Engineer: Which surface of the target does the binder cover?

Analyst: A patch of helices, strands and a short stretch of loop, with both hydrophobic and charged side chains. The target is an HxlR family transcriptional regulator from Amycolatopsis, and the binder is a nanobody.

Engineer: Here is the target sequence: MPTPHTRAYGQFCGVARALELIGERWSLLIIRDLVLGAKRYDELQAGLPKIPPSILSARLNDLEATGVIRRRVRAELDAGLVYELTQYGSELDHIVLDLGLWGARSLNKPAADDVVTLDAAILSLYTTFRPESAEGVQITFEIRYDDRMTVHALVEDGAVKVGEGRFPGADLVVRTGHNAALLDLMSGQLTAAAAIRSGKLSIEGEVADLELFAQLFHVPAAPEPASGIAVH

And here is the starting nanobody: QVQLQESGGGLVQPGGSLRLSCAASGDVFRIYVMGWYRQSPGKQRELVATITSRGTTDHVYSVKGRFTISRENAKNAWYLQMNSLKPEDTGVYYCHAKLGVLESSWGQGTQVTVSS

Structure prediction before any mutation:
């Protein structure tokens, strides 16, 4: 049995226990980046550019000690180590994705040094995808985040497959800058036509296909704060 | 839905070879990672190898140089070539398909026994 941290909330409660296991700063983001597969230390570091290396190491040690992750040698990397979710840790996959969708409802304009990582982009398409809106739909999307990163989504009759990189022959190519337009489109706060006119998004393909994208990948709008006072 | 059917297990002497097959049917389009897992008696199921739809492989170190995961696209089939088999490789081998992020499907397993 792994040895947990000695500090406890003093509560006999499953939520309190979850926080003891995964509630430290950075821990859930590390878990998020392991949802899609095992990662080397340098890949985890690259996905979390603001994490200090000593903190990353401490979080990985703690998550391993509690049985949420394990490290192993990957044969393709010769003697190289990877981190991965255990079977127990992988039970968090849906929880992390649901938490991400809930949090996305209140996202605002990105700060200048905010990043969208490859894993976050892929996971956001999976979490926002609405199978019921995709019945009978066959379409391919390519989404380019500046010149740094591209993902694609293949939609086929209620299902989606998301991957890294360009997709030759995609029905729609969307280019997004460092802004919230794609999120605002998915939440219904920005129309496809307005996103294009403003220059916040550009497309190769039809405006109707960008409208379809917003139907297929949806984020429910957040409730307004009571008096418009900024949430702490 | 995806259904998975393993085959190719059996009894083999140490040093021998087997090729396991996993045939997939149904919504095979949705599979983005296929894996082989094994379960020894009294132990939890453990990863052996995975392959992505782009062909990137990941093998655990204990099978390095002995086992190779592969895919035959035309047949919707995945394979585990197992060479230089050892008694510790004995167990039930399962194929496992990841379907999107939150869904997965398991085969029923095929027995591999390595014994003199």
């Amino acid at each position: 049995m792994p040895t947990p941290h000695t500090r406890a909330y003093g509560q006999f409660c499953g939520v309190a226990r979850a926080l003891e296991l995964i509630g430290e700063r950075w821990s859930l983001l590390i878990i998020r980046d392991l949802v899609l597969g095992a990662k080397r230390y340098d890949e985890l570091q690259a996905g979390l550019p603001k994490i200090p290396p000593s903190i990353l190491s401490a979080r990985l040690n703690d998550l391993e000690a509690t049985g949420v992750i394990r490290r192993r040698v990957r044969a393709e990397l010769d003697a190289g180590l990877v981190y991965e979710l255990t079977q127990y840790g992988s039970e968090l996959d849906h929880i992390v994705l649901d938490l991400g969708l809930w949090g996305a409802r209140s996202l605002n304009k990105p700060a200048a040094d905010d990043v969208v990582t490859l894993d976050a982009a892929i996971l956001s398409l999976y979490t926002t995808f609405r199978p019921e809106s995709a019945e009978g739909v066959q379409i391919t999307f390519e989404i380019r985040y500046d010149d740094r990163m591209t993902v694609h989504a293949l939609v086929e009759d209620g299902a989606v497959k998301v991957g890294e990189g360009r997709f030759p022959g995609a029905d729609l190519v969307v280019r997004t800058g460092h802004n919230a337009a794609l999120l605002d489109l998915m939440s219904g706060q920005l129309t496809a036509a307005a996103a294009i006119r403003s220059g916040k998004l550009s497309i190769e393909g039809e405006v109707a296909d960008l409208e379809l994208f917003a139907q297929l990948f949806h984020v429910p709008a957040a409730p307004e704060p009571a008096s418009g006072i900024a949430v702490h | 839905q995806v259904q998975l059917q393993e085959s190719g297990g059996g009894l083999v002497q140490p040093g021998g070879s087997l090729r396991l097959s996993c045939a997939a049917s149904g919504d095979v389009f949705r599979i983005y990672v296929m894996g082989w897992y094994r379960q020894s008696p009294g132990k939890q199921r453990e990863l052996v190898a995975t392959i992505t739809s782009r062909g990137t492989t990941d093998h655990v170190y204990s099978v390095k140089g002995r086992f190779t995961i592969s895919r035959e696209n035309a047949k919707n089939a995945w394979y585990l070539q197992m060479n230089s088999l050892k008694p510790e490789d004995t167990g039930v081998y399962y194929c496992h398909a990841k379907l999107g992020v939150l869904e997965s499907s398991w085969g029923q397993g095929t027995q591999v026994t390595v014994s003199s």

Analyst: Every structure and outcome we discuss is a computed prediction, with no experiment to confirm it. Each trial is compared with the baseline, the best design so far. Numbering runs sequentially along each chain and follows no antibody scheme.

Engineer: How does Arg54His, in the binder's CDR2, look for binding?

Analyst: Unremarkable, with predicted binding about the same. Arg54 hydrogen-bonds to the backbone of target Glu164, while histidine finds no lasting contact. Since losing that bond costs so little, it probably contributes little overall. The starting design stays as the baseline.

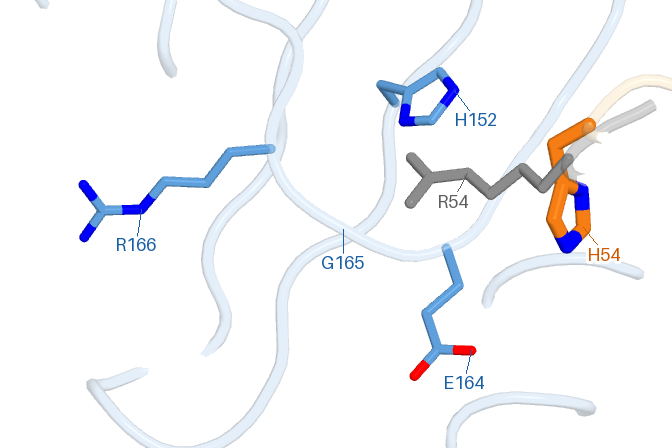
Arg54His is shown near target His152, Glu164 and Arg166, with the old side chain gray, the new one orange and the target's residues blue. Here and below, any dashes link polar atoms that lie close in one sampled model; the text counts only contacts that most of the models share.

Engineer: Which direction does affinity move with His59Thr, also in CDR2?

Analyst: Sharply downward, in the prediction. His59 pairs its backbone with that of target Ala75, and it both hydrogen-bonds to and rests against target Glu76. With threonine, the binder cannot be placed reliably on the target. A short, branched side chain may fail to reproduce histidine's fit against Glu76. His59 stays.

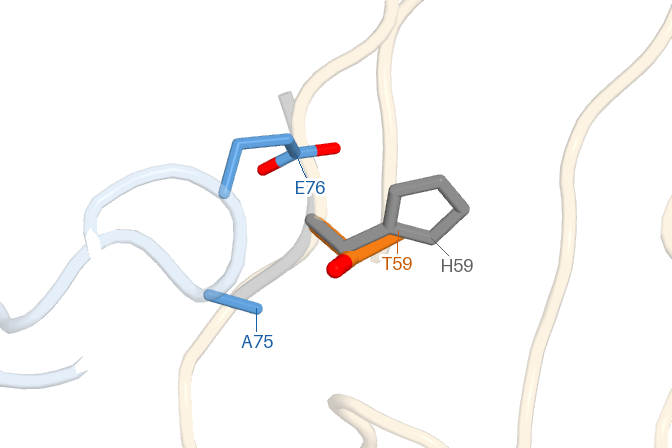
His59Thr is shown by target Ala75 and Glu76, with the variant laid onto the baseline's pose.

Engineer: So if I introduce His59Glu, does binding go down?

Analyst: Yes, predicted binding drops steeply, and again no trustworthy arrangement of the complex emerges. Glutamate would bring a negative charge close to target Glu76. Neutral threonine also fares badly, though, so the loss of histidine's own interactions is the likelier common cause. The baseline is unchanged.

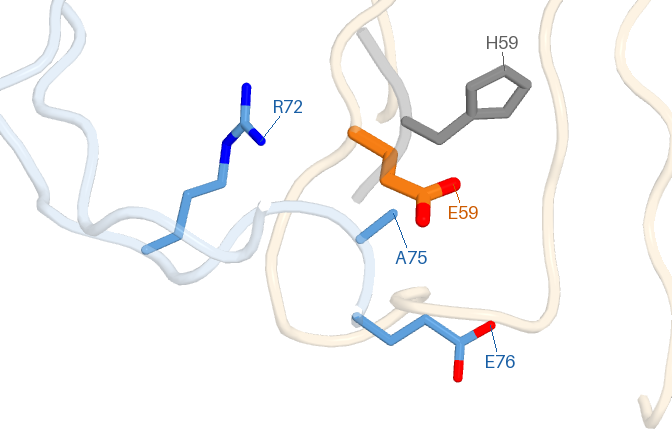
His59Glu is shown with target Arg72, Ala75 and Glu76.

Engineer: True or false: compared with the baseline, Asp58Asn in CDR2 changes binding very little.

Analyst: False; modelled binding deteriorates greatly. Asp58 forms salt bridges with target Arg72 and Arg74, lies against Arg74, and makes a backbone hydrogen bond to target Glu76, despite their like charges. Asparagine has nearly the same shape but no charge, and it leaves the binder's placement uncertain. That suggests the salt bridges matter, and Asp58 is kept.

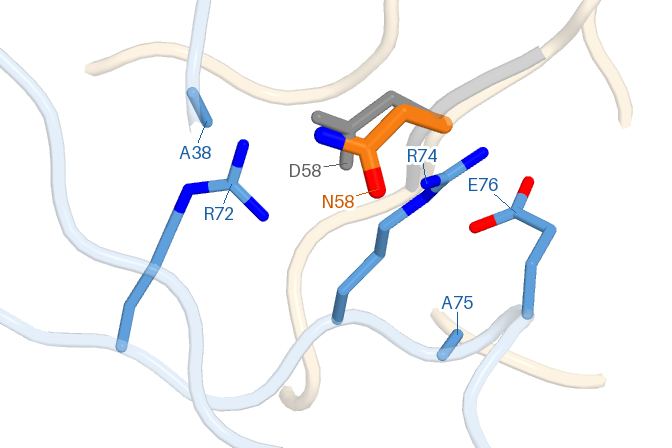
Asp58Asn is overlaid on the baseline's pose, near target Arg72, Arg74 and Glu76.

Engineer: After Arg54Asn in CDR2, is binding going down?

Analyst: No, it is predicted to go up instead. The arginine's hydrogen bond to the backbone of target Glu164 disappears, and asparagine gains no stable partner. Histidine loses the same bond without any benefit, so neither the contacts nor the removal of arginine alone explains the gain. Arg54Asn joins the baseline.

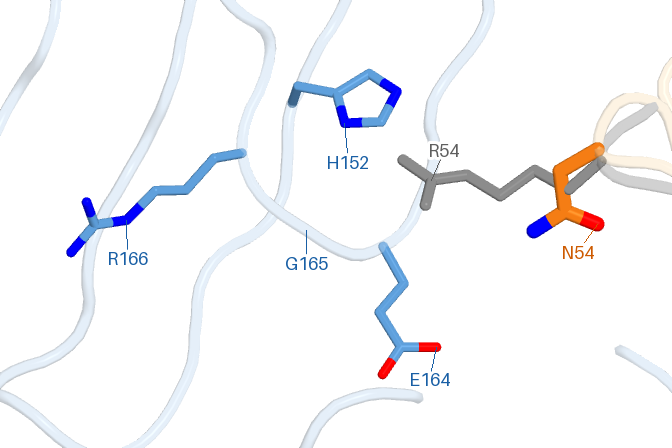
Arg54Asn is shown near target His152, Glu164, Gly165 and Arg166.

Engineer: Is binding lower or higher after Asp27Trp, in CDR1?

Analyst: Lower, as computed. Asp27 only grazes target Ala159, whereas tryptophan settles against it, so the added contact does not account for the result. Perhaps a large aromatic ring is awkward in a place that suits a small polar residue. The baseline keeps Asp27.

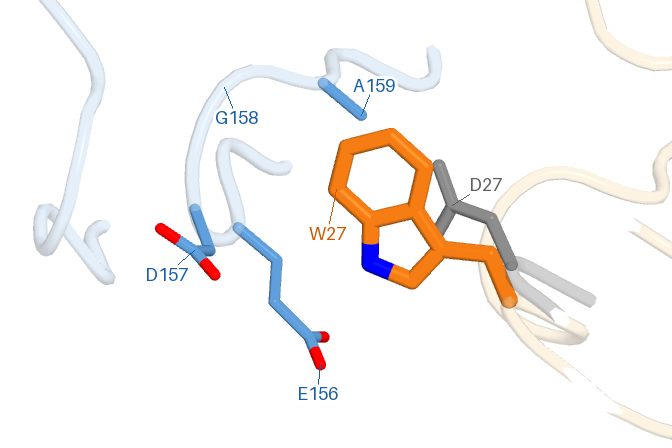
Asp27Trp is shown beside target Glu156, Asp157, Gly158 and Ala159.

Engineer: How does Tyr32Val, also in CDR1, look for binding?

Analyst: Promising: predicted binding improves. Tyr32 makes only glancing contact with target Leu36, Tyr126 and Lys161, while valine sits against Lys161. Lysine has a long hydrocarbon stem beneath its charge, and a compact hydrophobic neighbour may fit it better than a bulky ring does. The baseline now carries Tyr32Val along with Arg54Asn.

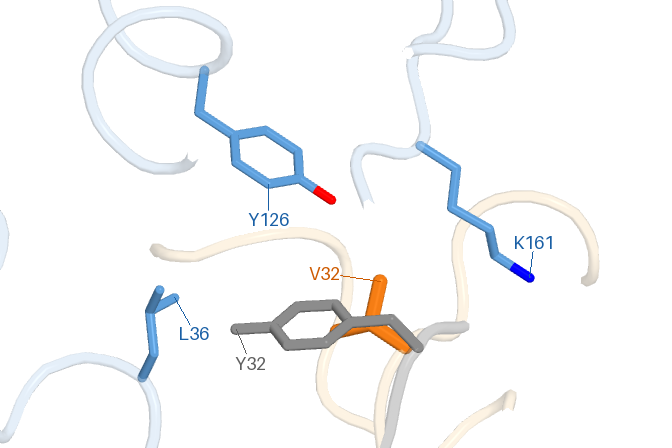
Tyr32Val is shown with target Leu36, Tyr126 and Lys161.

Engineer: Which way does affinity move with Phe29His, in the same loop?

Analyst: Far downward, by the prediction. Phe29 lies across target Leu154, Glu156, Ala159, Val160 and Lys161, and histidine retains only the contact with Glu156. Hydrogen bonds to target Lys161 from binder Ser53 and the backbone of binder Ile31 also vanish. The larger, nonpolar ring probably suits this strand surface and steadies the contacts around it. Phe29 stays.

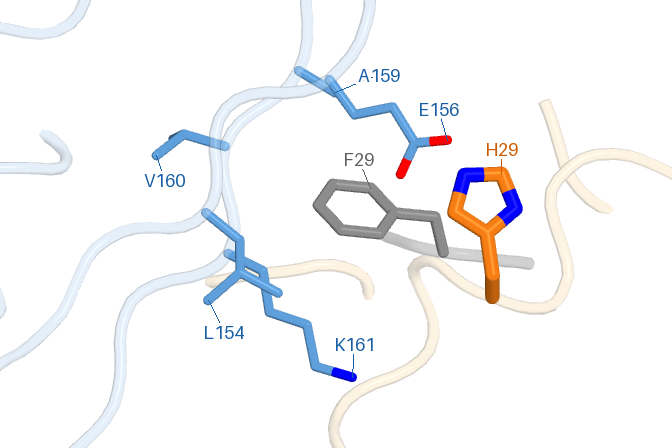
Phe29His is shown with target Leu154, Glu156, Ala159, Val160 and Lys161.

Engineer: If I introduce Val101Thr in CDR3, does binding go down?

Analyst: Yes, it is expected to fall a long way. Val101 nestles against target Leu97, Leu123 and Tyr126, all in helices, while threonine merely brushes Leu97. The two side chains are similar in shape, so the likely trouble is a hydroxyl replacing a methyl in a hydrophobic spot.

Other contacts shift too. Binder Lys98 gains a salt bridge with target Asp93, binder Leu102 trades target His94 for Val35, and binder Val32 and Ser53 lose their hold on target Lys161. The new contacts do not compensate, and Val101 is kept.

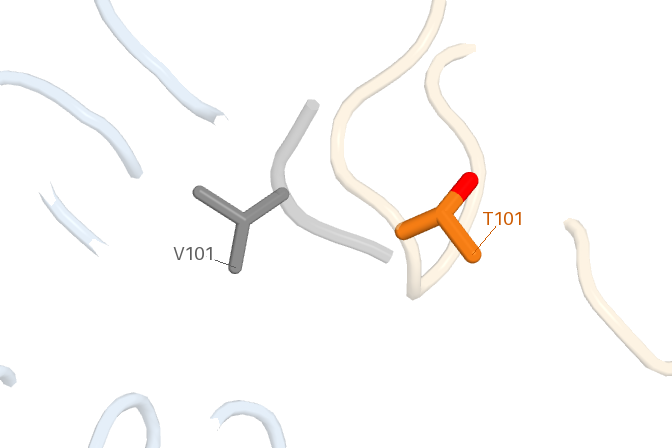
Val101Thr is shown with the old binder laid onto the new pose, and no target residue close enough to be drawn.

Engineer: True or false: Lys98Ser, in CDR3, changes binding very little.

Analyst: False; computed binding is far weaker. In the baseline, Lys98 hydrogen-bonds to the backbone of target Val35. With serine, the prediction gives no dependable binding position. Serine is probably too short to reach that backbone, although lysine might also help shape the loop. Lys98 remains.

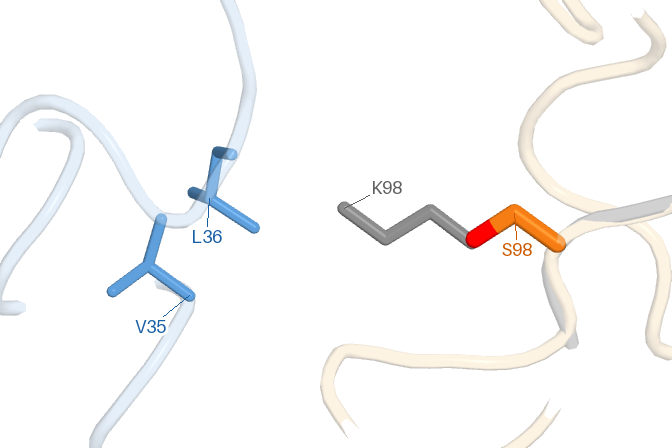
Lys98Ser is shown near target Val35 and Leu36, with the variant laid onto the baseline's pose.

Engineer: After Asp58Glu, back in CDR2, does binding go down?

Analyst: Yes, it goes down heavily in the prediction. Glutamate keeps the salt bridge with target Arg72 and still lies against Arg74, but no longer forms a salt bridge with it. Binder Thr57 also loses its hydrogen bond to target Glu76, and binder Tyr61 its backbone pairing with target Val73. Charge alone seems insufficient, as the extra methylene may push this whole stretch out of alignment. Asp58 stays.

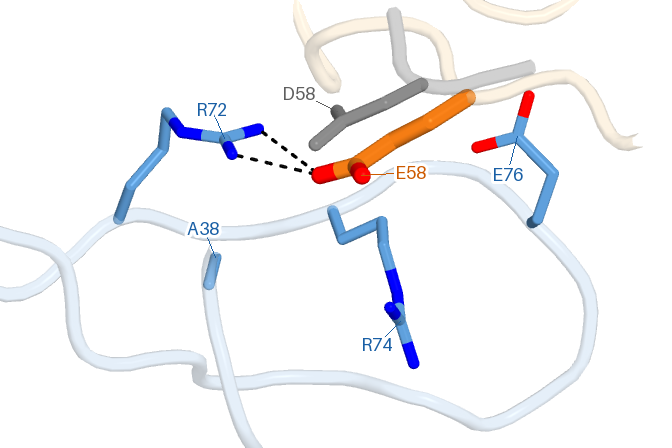
Asp58Glu is shown with target Ala38, Arg72, Arg74 and Glu76.

Engineer: Is binding lower or higher after Ser53Thr, in CDR2?

Analyst: Neither; it is predicted to be essentially the same. Ser53 hydrogen-bonds to target Lys161, which threonine only skims. That bond looks dispensable, so its loss is probably not the main problem with Phe29His or Val101Thr. With nothing gained, the baseline keeps serine.

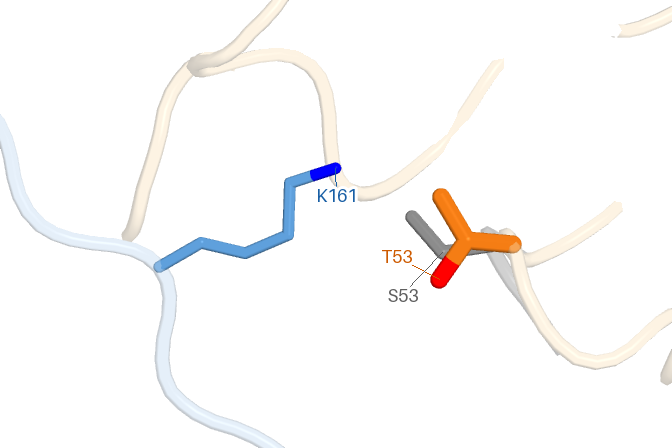
Ser53Thr is shown next to target Lys161.

Engineer: How does Gly100Arg, in CDR3, look for binding?

Analyst: Poor; modelled binding deteriorates severely. Gly100 lightly touches target Tyr126, and with arginine there the complex has no well-defined arrangement. There may be no room for a long charged side chain, or the loop may need glycine's backbone freedom. The contacts cannot tell these apart. Gly100 is kept.

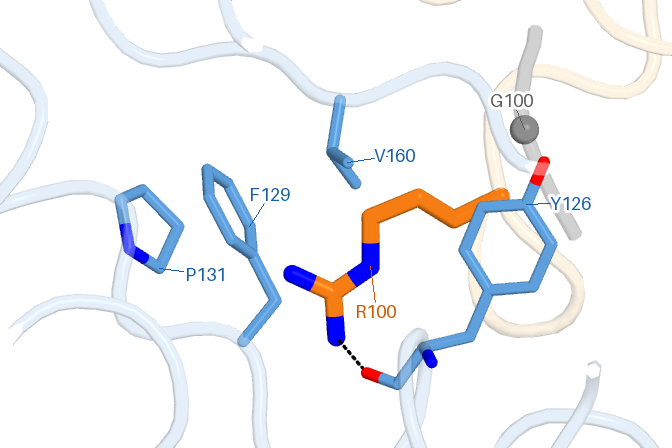
Gly100Arg is shown with target Tyr126, Phe129, Pro131 and Val160.

Engineer: Which direction does affinity move with Asp58Thr in the binder?

Analyst: Steeply downward, as computed, and the binder has no reliable placement. Neutral threonine cannot replace the salt bridges to target Arg72 and Arg74. Taken with asparagine and glutamate, this suggests the site needs both a negative charge and aspartate's short reach. The baseline is unchanged.

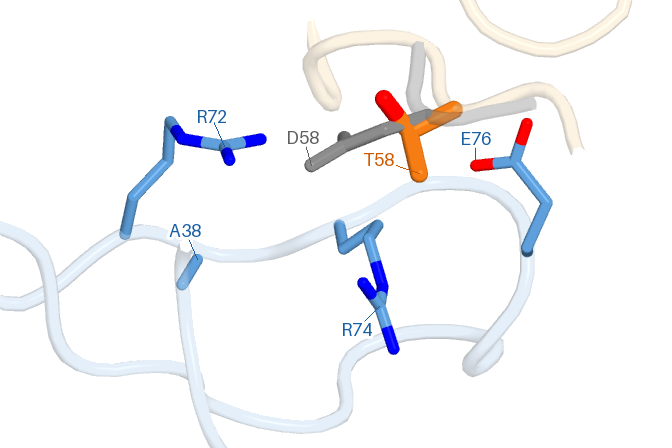
Asp58Thr is overlaid on the baseline's pose, near target Ala38, Arg72, Arg74 and Glu76.

Engineer: And if I introduce His59Trp next to it, does binding go down?

Analyst: Yes, predicted binding drops greatly. Tryptophan keeps the backbone pairing with target Ala75, leans on that residue and adds a backbone hydrogen bond to target Arg72. However, histidine's hydrogen bonds to target Glu76 are gone. Binder Asp58 loses its own backbone bond to Glu76, though it also escapes that nearby like charge, and binder Ser53 loses its bond to target Lys161. Threonine, glutamate and tryptophan all fare badly here, which points to histidine's particular size and hydrogen bonding. His59 stays.

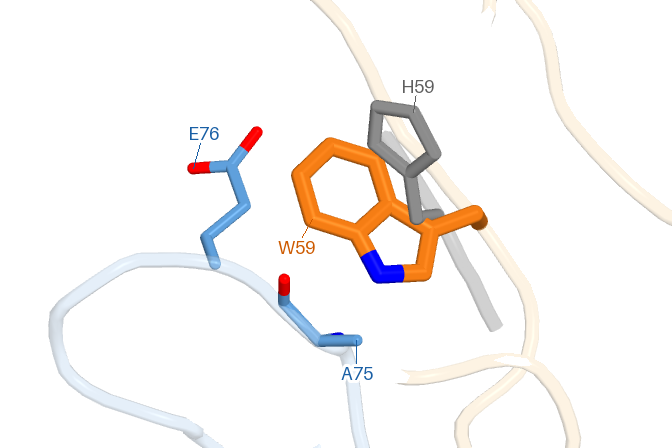
His59Trp is shown with target Ala75 and Glu76.

Engineer: Which design comes out best overall?

Analyst: The one carrying Tyr32Val and Arg54Asn. It is predicted to bind far better than the starting nanobody, and its interface is modelled with confidence.

Its sequence is: QVQLQESGGGLVQPGGSLRLSCAASGDVFRIVVMGWYRQSPGKQRELVATITSNGTTDHVYSVKGRFTISRENAKNAWYLQMNSLKPEDTGVYYCHAKLGVLESSWGQGTQVTVSS

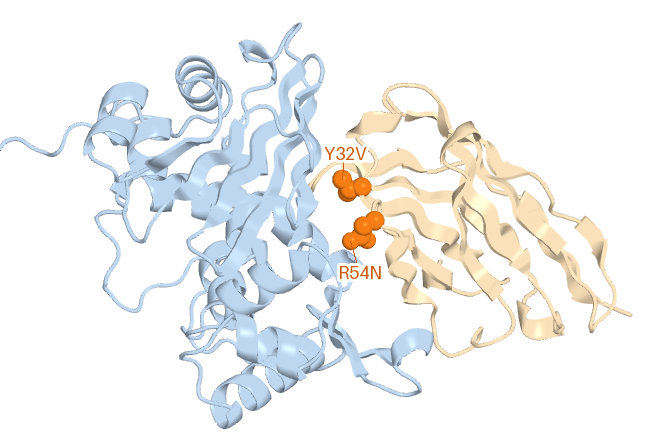
The whole final complex is shown with the target pale blue, the binder pale orange, and the Tyr32Val and Arg54Asn side chains as orange spheres.

Engineer: So what does this target want from a binder?

Analyst: The predictions favor three anchoring regions. In CDR1, they favor a nonpolar aromatic ring at position 29, lying on the target strands around Leu154 and Val160, and a compact valine at 32 against target Lys161.

In CDR2, they favor aspartate at 58 for target Arg72 and Arg74, and histidine at 59 for target Glu76. The binder's framework residues Tyr61 and Lys64 extend this region to target Val73 and Ala75, though no trial tests them.

In CDR3, they favor lysine at 98 reaching the backbone of target Val35, glycine at 100, and hydrophobic valine at 101 against target Leu97, Leu123 and Tyr126, with the binder's untested Leu102 alongside.

Binder positions 53 and 54 look more tolerant, with asparagine preferred at 54 for reasons the contacts do not reveal. The predictions argue against adding polarity at 29 or 101, changing the charge or length at 58, replacing histidine at 59, shortening 98, or adding bulk at 27 or 100, even where a substitution brings a new contact.